# Mutating a minibinder against a dual OB domain protein

The target is a dual OB-containing domain protein from Enterobacterales: MRTVHQLLCLAKSWKNGGFCIAGKNDDNQWVRTITANPSNNAIFHHGNAIQPLDFFQATTINHAPQGHQTENHIIDESVIFTVNGHCAADDLDDYVDTPATLWGTGTSSNYGINDKIIIGQRVVNNSLYLIKPDDTVIVQMQNEYGTDKLRIRFSYNSDEYLLTTTDMGIQNYFREEDNRLNDGEEEELDGVSYLTISLAEPLNGGLYKVVAGVF

The starting binder has 64 residues and three helices: DEDKELKEKILKKLEDMIKDLEGYNPDRAKFLKEYLKEFMKKGEFNVEDFKELLKKFEDYILGF

Predicted complex (target, then binder):
């Protein structure tokens, strides 16, 4: 069914030559926009104008849940997204989710902390949260199989998390020559009040938690 | 030798990633399987080529 959504953009990351773009409507419901191509569902030119914290309009043709990513909607590819406003970074309180945990704790990869859940051990019916971290948010760089990976360390409801990040701002800033972190280095992020957290598709026997937005 | 061992570990990891995805999203798993097949046909690869491929697979899956 064709639907016009009015969304606040809370995640935009690079994906396969395009973007992953997700946001929340005024009823506090998440929408994860995808294209219909089953092998590459990225948003291409449709989302070029959209930046995090923009209010934007997206037209979709189907609600298309995929496992725990129940927020997936297939866009009408004949309609580009249009910006119709902008939200200040300190105005997100009305959009905050308050889960007790980020899909549980107790399972960590070799390089993360509480960063995944094991497939089949629990029922998961969503894949996106906007949360307020308890305190300080820290960026860490780690070399993993010869590649440098940026992760975000934070506390939420007294649980510690060290998660990979797809936030384009973080990736761009800390990979520039003058700002680059080396293996084992970290830096405190000033002024971060909100994080968008995503639960990704299966990888390495689990569902990984990802910081998809930093505000 | 050590390069060969690392390439084999990365290849196994790539195959496991495809297997994990297969039960969840078979179309994306099929795409990655065909991509890996075509990568392997293109000729000799050094360890860095395999590391780059691993990063591409992870980015494809973790794109949020």
């Amino acid at each position: 069914m064709r639907t016009v959504h009015q969304l606040l953009c809370l995640a935009k990351s690079w994906k396969n030559g395009g973007f992953c773009i997700a946001g929340k409507n005024d009823d506090n419901q998440w929408v994860r926009t995808i294209t219909a191509n089953p092998s590459n569902n990225a948003i291409f030119h449709h989302g070029n104008a959209i930046q995090p914290l923009d209010f934007f309009q997206a037209t979709t043709i189907n609600h298309a849940p995929q496992g725990h990513q129940t927020e997936n909607h297939i866009i009408d590819e004949s309609v580009i997204f249009t910006v119709n406003g902008h939200c200040a970074a300190d105005d997100l309180d009305d959009y905050v989710d308050t889960p007790a945990t980020l899909w549980g704790t107790g399972t960590s990869s070799n390089y993360g902390i509480n960063d995944k859940i094991i497939i089949g051990q629990r029922v998961v019916n969503n894949s996106l949260y906007l949360i307020k971290p308890d305190d300080t948010v820290i960026v860490q760089m780690q070399n993993e199989y010869g590649t440098d990976k940026l992760r975000i360390r934070f506390s939420y409801n007294s649980d510690e998390y060290l998660l990979t990040t797809t936030d384009m701002g973080i990736q761009n800033y800390f990979r520039e020559e003058d700002n680059r972190l080396n293996d084992g280095e970290e830096e405190e992020l000033d002024g971060v009040s909100y994080l968008t957290i995503s639960l990704a598709e299966p990888l390495n026997g689990g569902l990984y938690k990802v910081v998809a937005g930093v505000f | 030798d050590e390069d060969k061992e690392l390439k084999e570990k990365i290849l196994k990891k790539l195959e496991d990633m495809i297997k994990d995805l297969e039960g969840y999203n078979p179309d994306r798993a099929k795409f990655l399987k065909e991509y890996l097949k075509e990568f392997m046909k293109k000729g000799e690869f050094n360890v860095e080529d395999f590391k780059e491929l691993l990063k591409k697979f992870e980015d494809y899956i973790l794109g949020f």

The site includes a target loop running from Glu201 to Gly205, which offers a negative charge, the hydrophobic side chain of Leu203 and backbone groups for hydrogen bonding. Around it lie the target's Pro38 and Ser39, Gln66, the stretch from Tyr145 to Lys149, and strands bearing Ala11, Ser13 and Lys15. All structures and binding effects here are model predictions, and experiments might show otherwise. Each variant is compared with the baseline, the best design up to that point.

1. K56D reverses the charge of binder Lys56, a helix 3 residue with no lasting hold on the target. Predicted affinity rises, and K56D enters the baseline. Asp56 makes no steady contact either, although nearby binder Tyr60 shifts from target Asn16 to Lys15. The benefit may be indirect, perhaps electrostatic, but the contacts do not establish a cause.

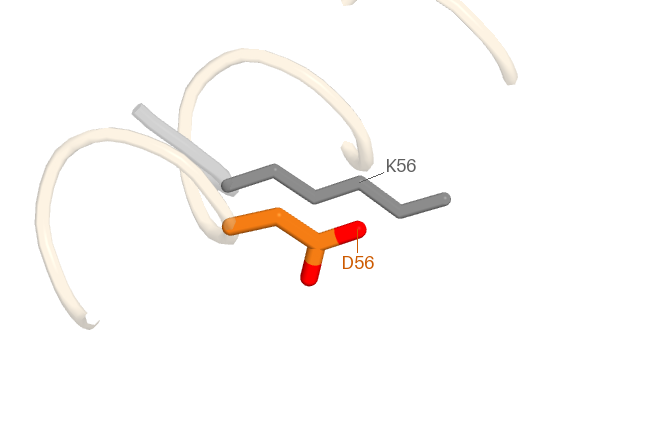
K56D is shown with the old side chain gray and the new one orange; target residues, blue in close-ups, are too distant to appear here. Here and below, any dashes link polar atoms that lie close in one sampled model; the text follows the consensus of the predictions, so the two can differ.

2. D20E lengthens binder Asp20 in helix 1, which hydrogen-bonds to the backbone of target Asn204 and Gly205. The variant ranks higher and becomes the baseline. Glu20 keeps those bonds and also lies against target Pro202, Leu203 and Asn204, while binder Lys13 gains a hydrogen bond to Asn204. The extra methylene probably lets the side chain rest along the loop while its carboxylate reaches the backbone.

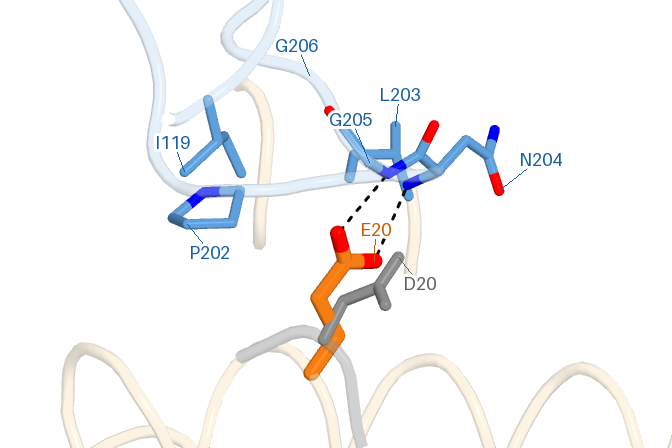
D20E is shown beside the target loop from Pro202 to Gly206.

3. K51Y puts an aromatic ring in helix 3, where binder Lys51 only grazes target Tyr145. Predicted affinity is essentially unchanged, so Lys51 stays. Tyr51 does settle against Tyr145, but this contact apparently adds little.

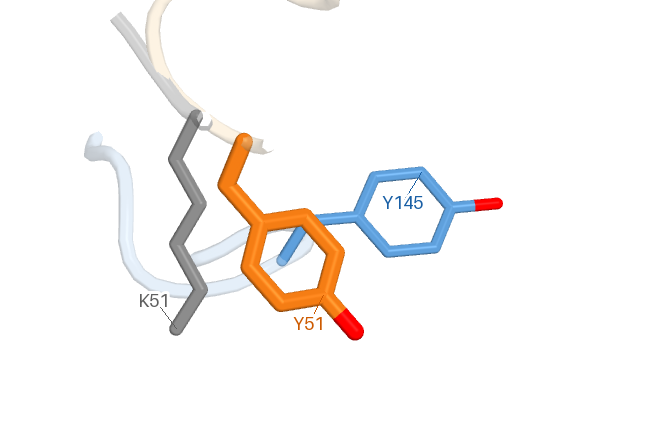
K51Y is shown with target Tyr145.

4. I61Q places a polar amide in helix 3, where binder Ile61 rests on target Glu201 and Leu203. The result is a far poorer predicted binder, and Ile61 is retained. Gln61 still touches Leu203 and hydrogen-bonds to the backbone of target Pro202, but neither it nor binder Arg28 now packs against Glu201. The new bond seems not to repay the lost packing and the cost of removing water from an amide.

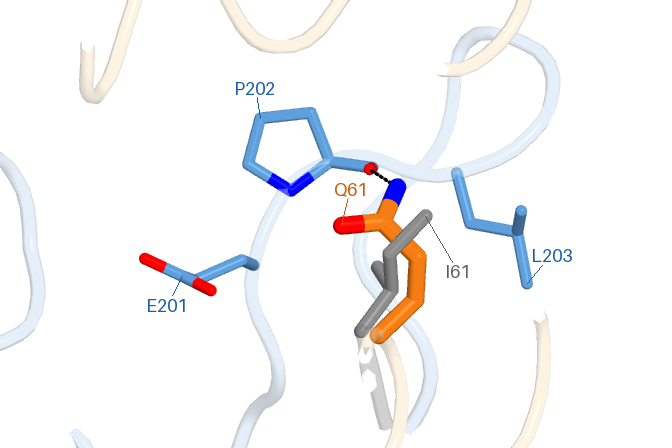
I61Q appears with target Glu201, Pro202 and Leu203.

5. E20K reverses the charge of binder Glu20, which lies along the target loop and bonds to its backbone at Asn204 and Gly205. Predicted affinity falls sharply, and the baseline stands. No reliable bound arrangement emerges, so new contacts cannot be described. A likely cause is that lysine, unlike a carboxylate, cannot accept hydrogen bonds from backbone NH groups.

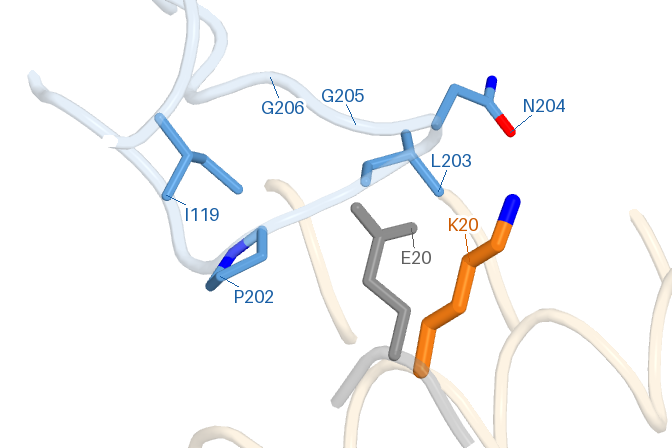
E20K is drawn with target Ile119 and Pro202 through Gly206.

6. Y60D/I61R alters two neighbours in binder helix 3. Tyr60 leans on target Lys15 and bonds to it through its own backbone, while Ile61 contacts target Glu201 and Leu203. The variant ranks about level with the baseline and is not adopted. Asp60 keeps the backbone bond and adds one to the backbone of target Asn16. Arg61 forms a salt bridge with Glu201 and bonds to the backbone of target Pro202. Charge pairing may offset lost packing as glutamine could not, but Asp60 could also be compensating.

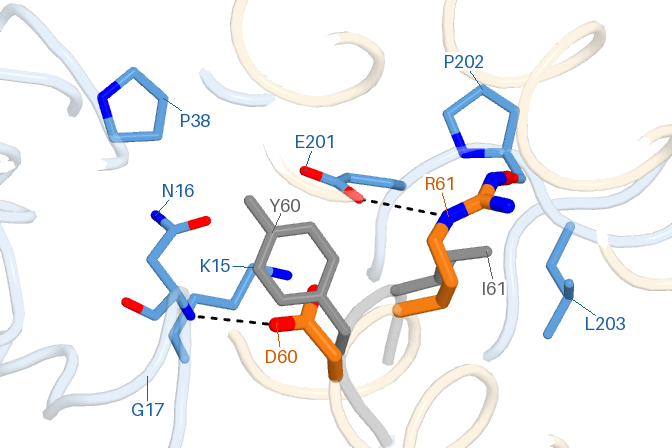
Y60D/I61R is shown with target residues including Lys15, Asn16, Glu201 and Pro202.

7. D27T removes the charge of binder Asp27, which sits against target Pro38 from helix 2. Predicted affinity holds steady, and the baseline is kept. Thr27 touches the same proline, suggesting that this contact does not need a carboxylate.

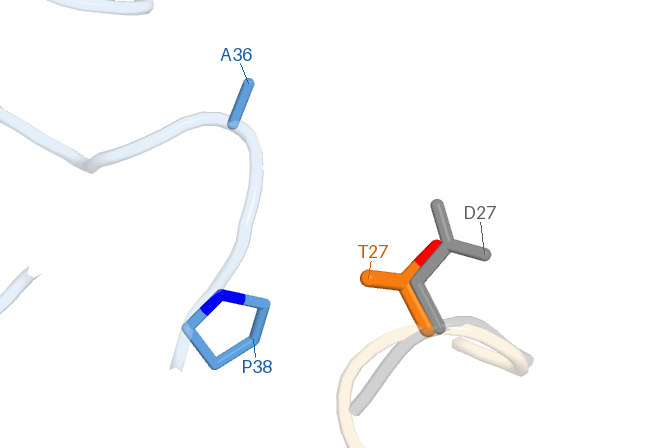
D27T appears with target Ala36 and Pro38.

8. D27E keeps the charge of binder Asp27 and extends its reach beside target Pro38. This variant scores about the same as the baseline and is set aside. Glu27 also rests on Pro38, and its added length finds no new partner.

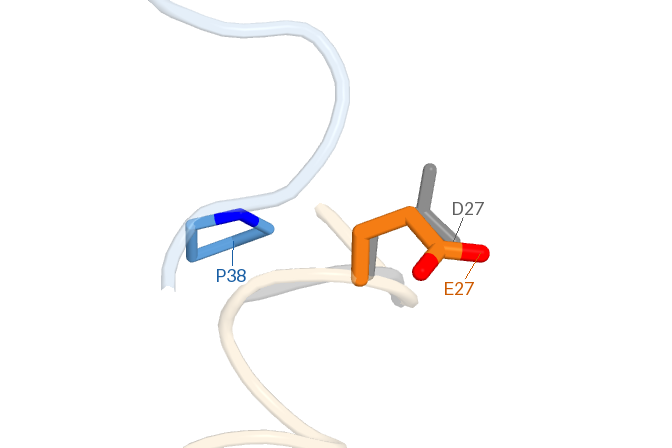
D27E is shown beside target Pro38.

9. D27A/F64V shrinks two binder residues: Asp27, against target Pro38, and the C-terminal Phe64, which lies among target Ala11, Cys20, Ile21, Ala22, Arg32 and Ala212. The pair gives a better predicted binder, and both mutations join the baseline. Ala27 still touches Pro38. Val64 keeps only Ala11 of the former partners, and its backbone hydrogen-bonds to target Ser13. A smaller terminal residue may seat the backbone more comfortably, but neither mutation is tested alone, so the gain belongs to the pair.

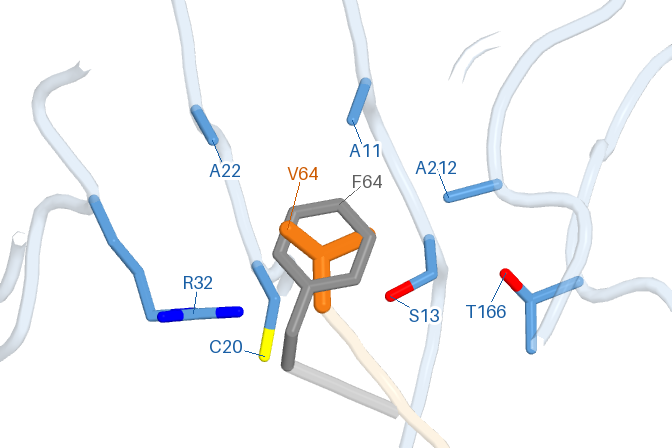
F64V is drawn with target residues including Ala11, Ser13, Cys20 and Arg32.

10. M17Q/Y24F changes binder helix 1 at Met17, which touches target Leu203, and at Tyr24, which rests on target Pro202 and bonds through its backbone to target Gln66. The ranking hardly moves, and neither mutation is kept. Gln17 still meets Leu203. Phe24 spreads across target Gln66, Gly67, His68, Glu201 and Pro202, but the bond to Gln66 disappears, as does that from binder Lys13 to target Asn204. Wider packing and lost hydrogen bonds may roughly cancel.

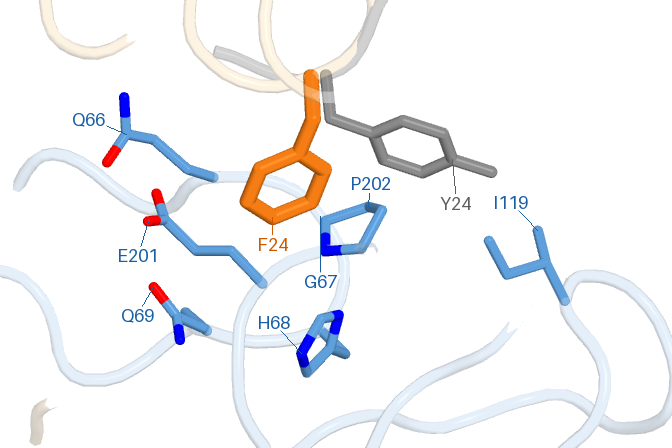
Y24F appears with target residues including Gln66, His68, Glu201 and Pro202.

11. E20D returns binder Glu20, which contacts the target loop from Pro202 to Gly205, to the original aspartate. The variant scores far below the baseline, so Glu20 remains. Asp20 preserves the backbone hydrogen bonds and the Pro202 contact but no longer packs against target Leu203 or Asn204. Binder Leu21 and Asn25 also lose their contacts with target Glu201. Together with variant 2, this suggests that reach matters here as well as charge.

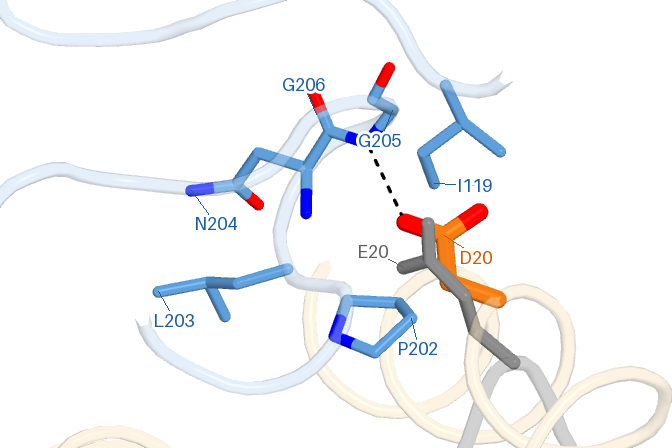
E20D is shown with target Ile119 and the loop from Pro202 to Gly206.

12. E48Q neutralizes binder Glu48, a helix 3 residue without a regular target partner. Predicted affinity stays about where it was, and Glu48 is kept. Gln48 hydrogen-bonds to the backbone of target Gly146, a bond that may be worth little more than the ones to water it replaces.

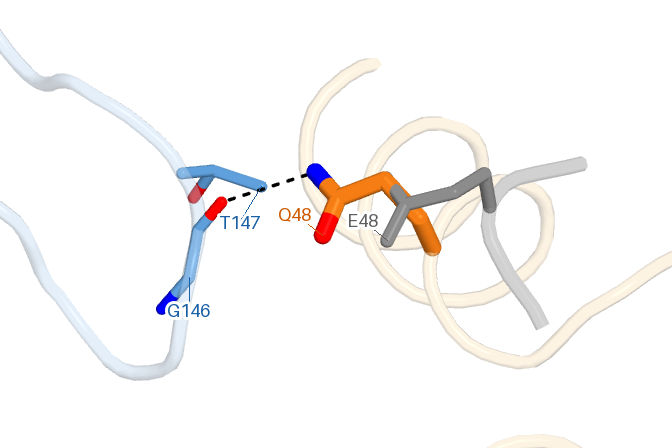
E48Q is drawn with target Gly146 and Thr147.

13. A27P introduces proline into helix 2, where binder Ala27 touches target Pro38. The variant ranks lower, leaving Ala27 in place. Pro27 maintains the contact, and binder Lys51 gains one with target Gly146, so the contacts do not explain the drop. Proline's constrained backbone may disturb the local helix geometry.

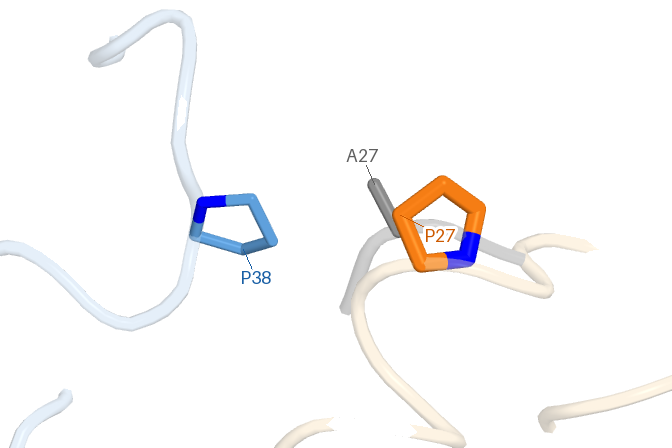
A27P appears beside target Pro38.

14. I10T puts a smaller, polar residue in place of binder Ile10 in helix 1, which has no persistent target contact. There is no appreciable change in predicted affinity, and the baseline stands. Thr10 also stays clear of the target, which probably accounts for the tolerance.

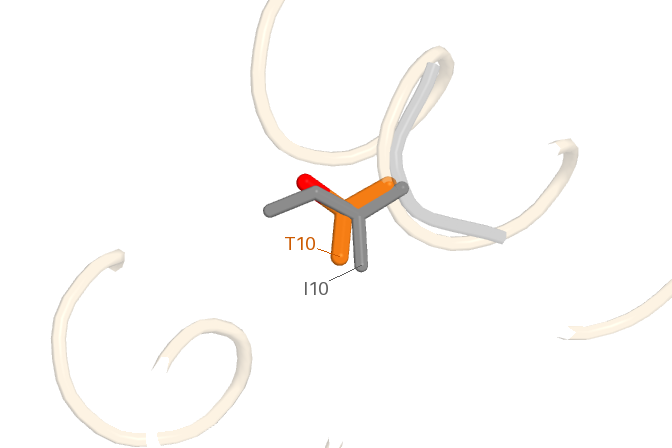
I10T is shown with no target residue near enough to draw.

15. G23P exchanges flexible binder Gly23, a helix 1 residue that does not steadily engage the target, for rigid proline. The variant scores on a par with the baseline and is not carried forward. Pro23 has no target partner either. Elsewhere, the backbone of binder Gly63 bonds to target Lys15, and binder Arg28 leaves target Pro38. Lying near the end of the helix may make the proline easier to accommodate.

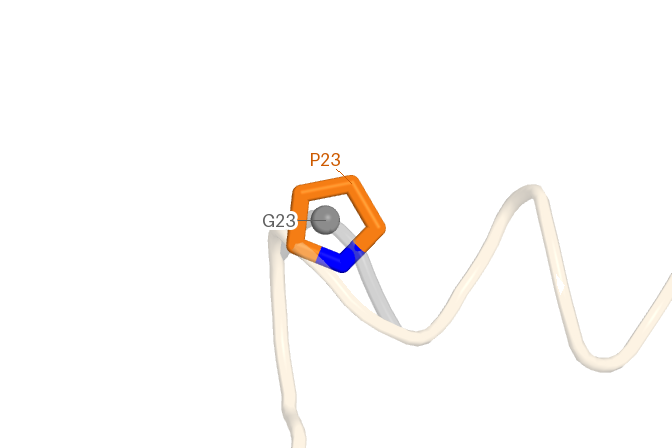
G23P is shown without target residues, as none lies close enough.

The best design is variant 9, which carries D20E/D27A/K56D/F64V. It ranks far higher than the starting binder, and its interface is predicted with confidence.

Its sequence is: DEDKELKEKILKKLEDMIKELEGYNPARAKFLKEYLKEFMKKGEFNVEDFKELLKDFEDYILGV

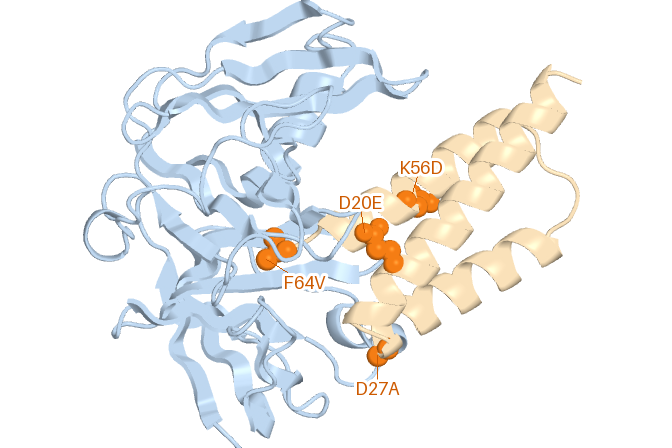
The whole final complex is shown with the target pale blue, the binder pale orange and the side chains of D20E/D27A/K56D/F64V as orange spheres.

The predictions favor a binder that holds the target's Glu201 to Gly205 loop closely. Binder position 20 is best served by glutamate, which both accepts backbone hydrogen bonds and packs along the loop. Position 61 suits isoleucine, set against target Glu201 and Leu203; arginine is tolerated there alongside Y60D but is untested alone. In the modelled complex, binder Met17 and Leu62 also cover Leu203, while binder Arg28 and Glu58 form salt bridges with target Glu201 and Lys149, respectively, although no variant isolates their contributions.

Away from that loop, the predictions favor aspartate at binder position 56 and the small pair Ala27 and Val64. They disfavor lysine or the shorter aspartate at 20, glutamine at 61 and proline at 27. Added contacts with target Tyr145 or Gly146 bring no evident predicted gain, so the fit against the Glu201 to Gly205 loop appears to matter more than simply touching more of the target.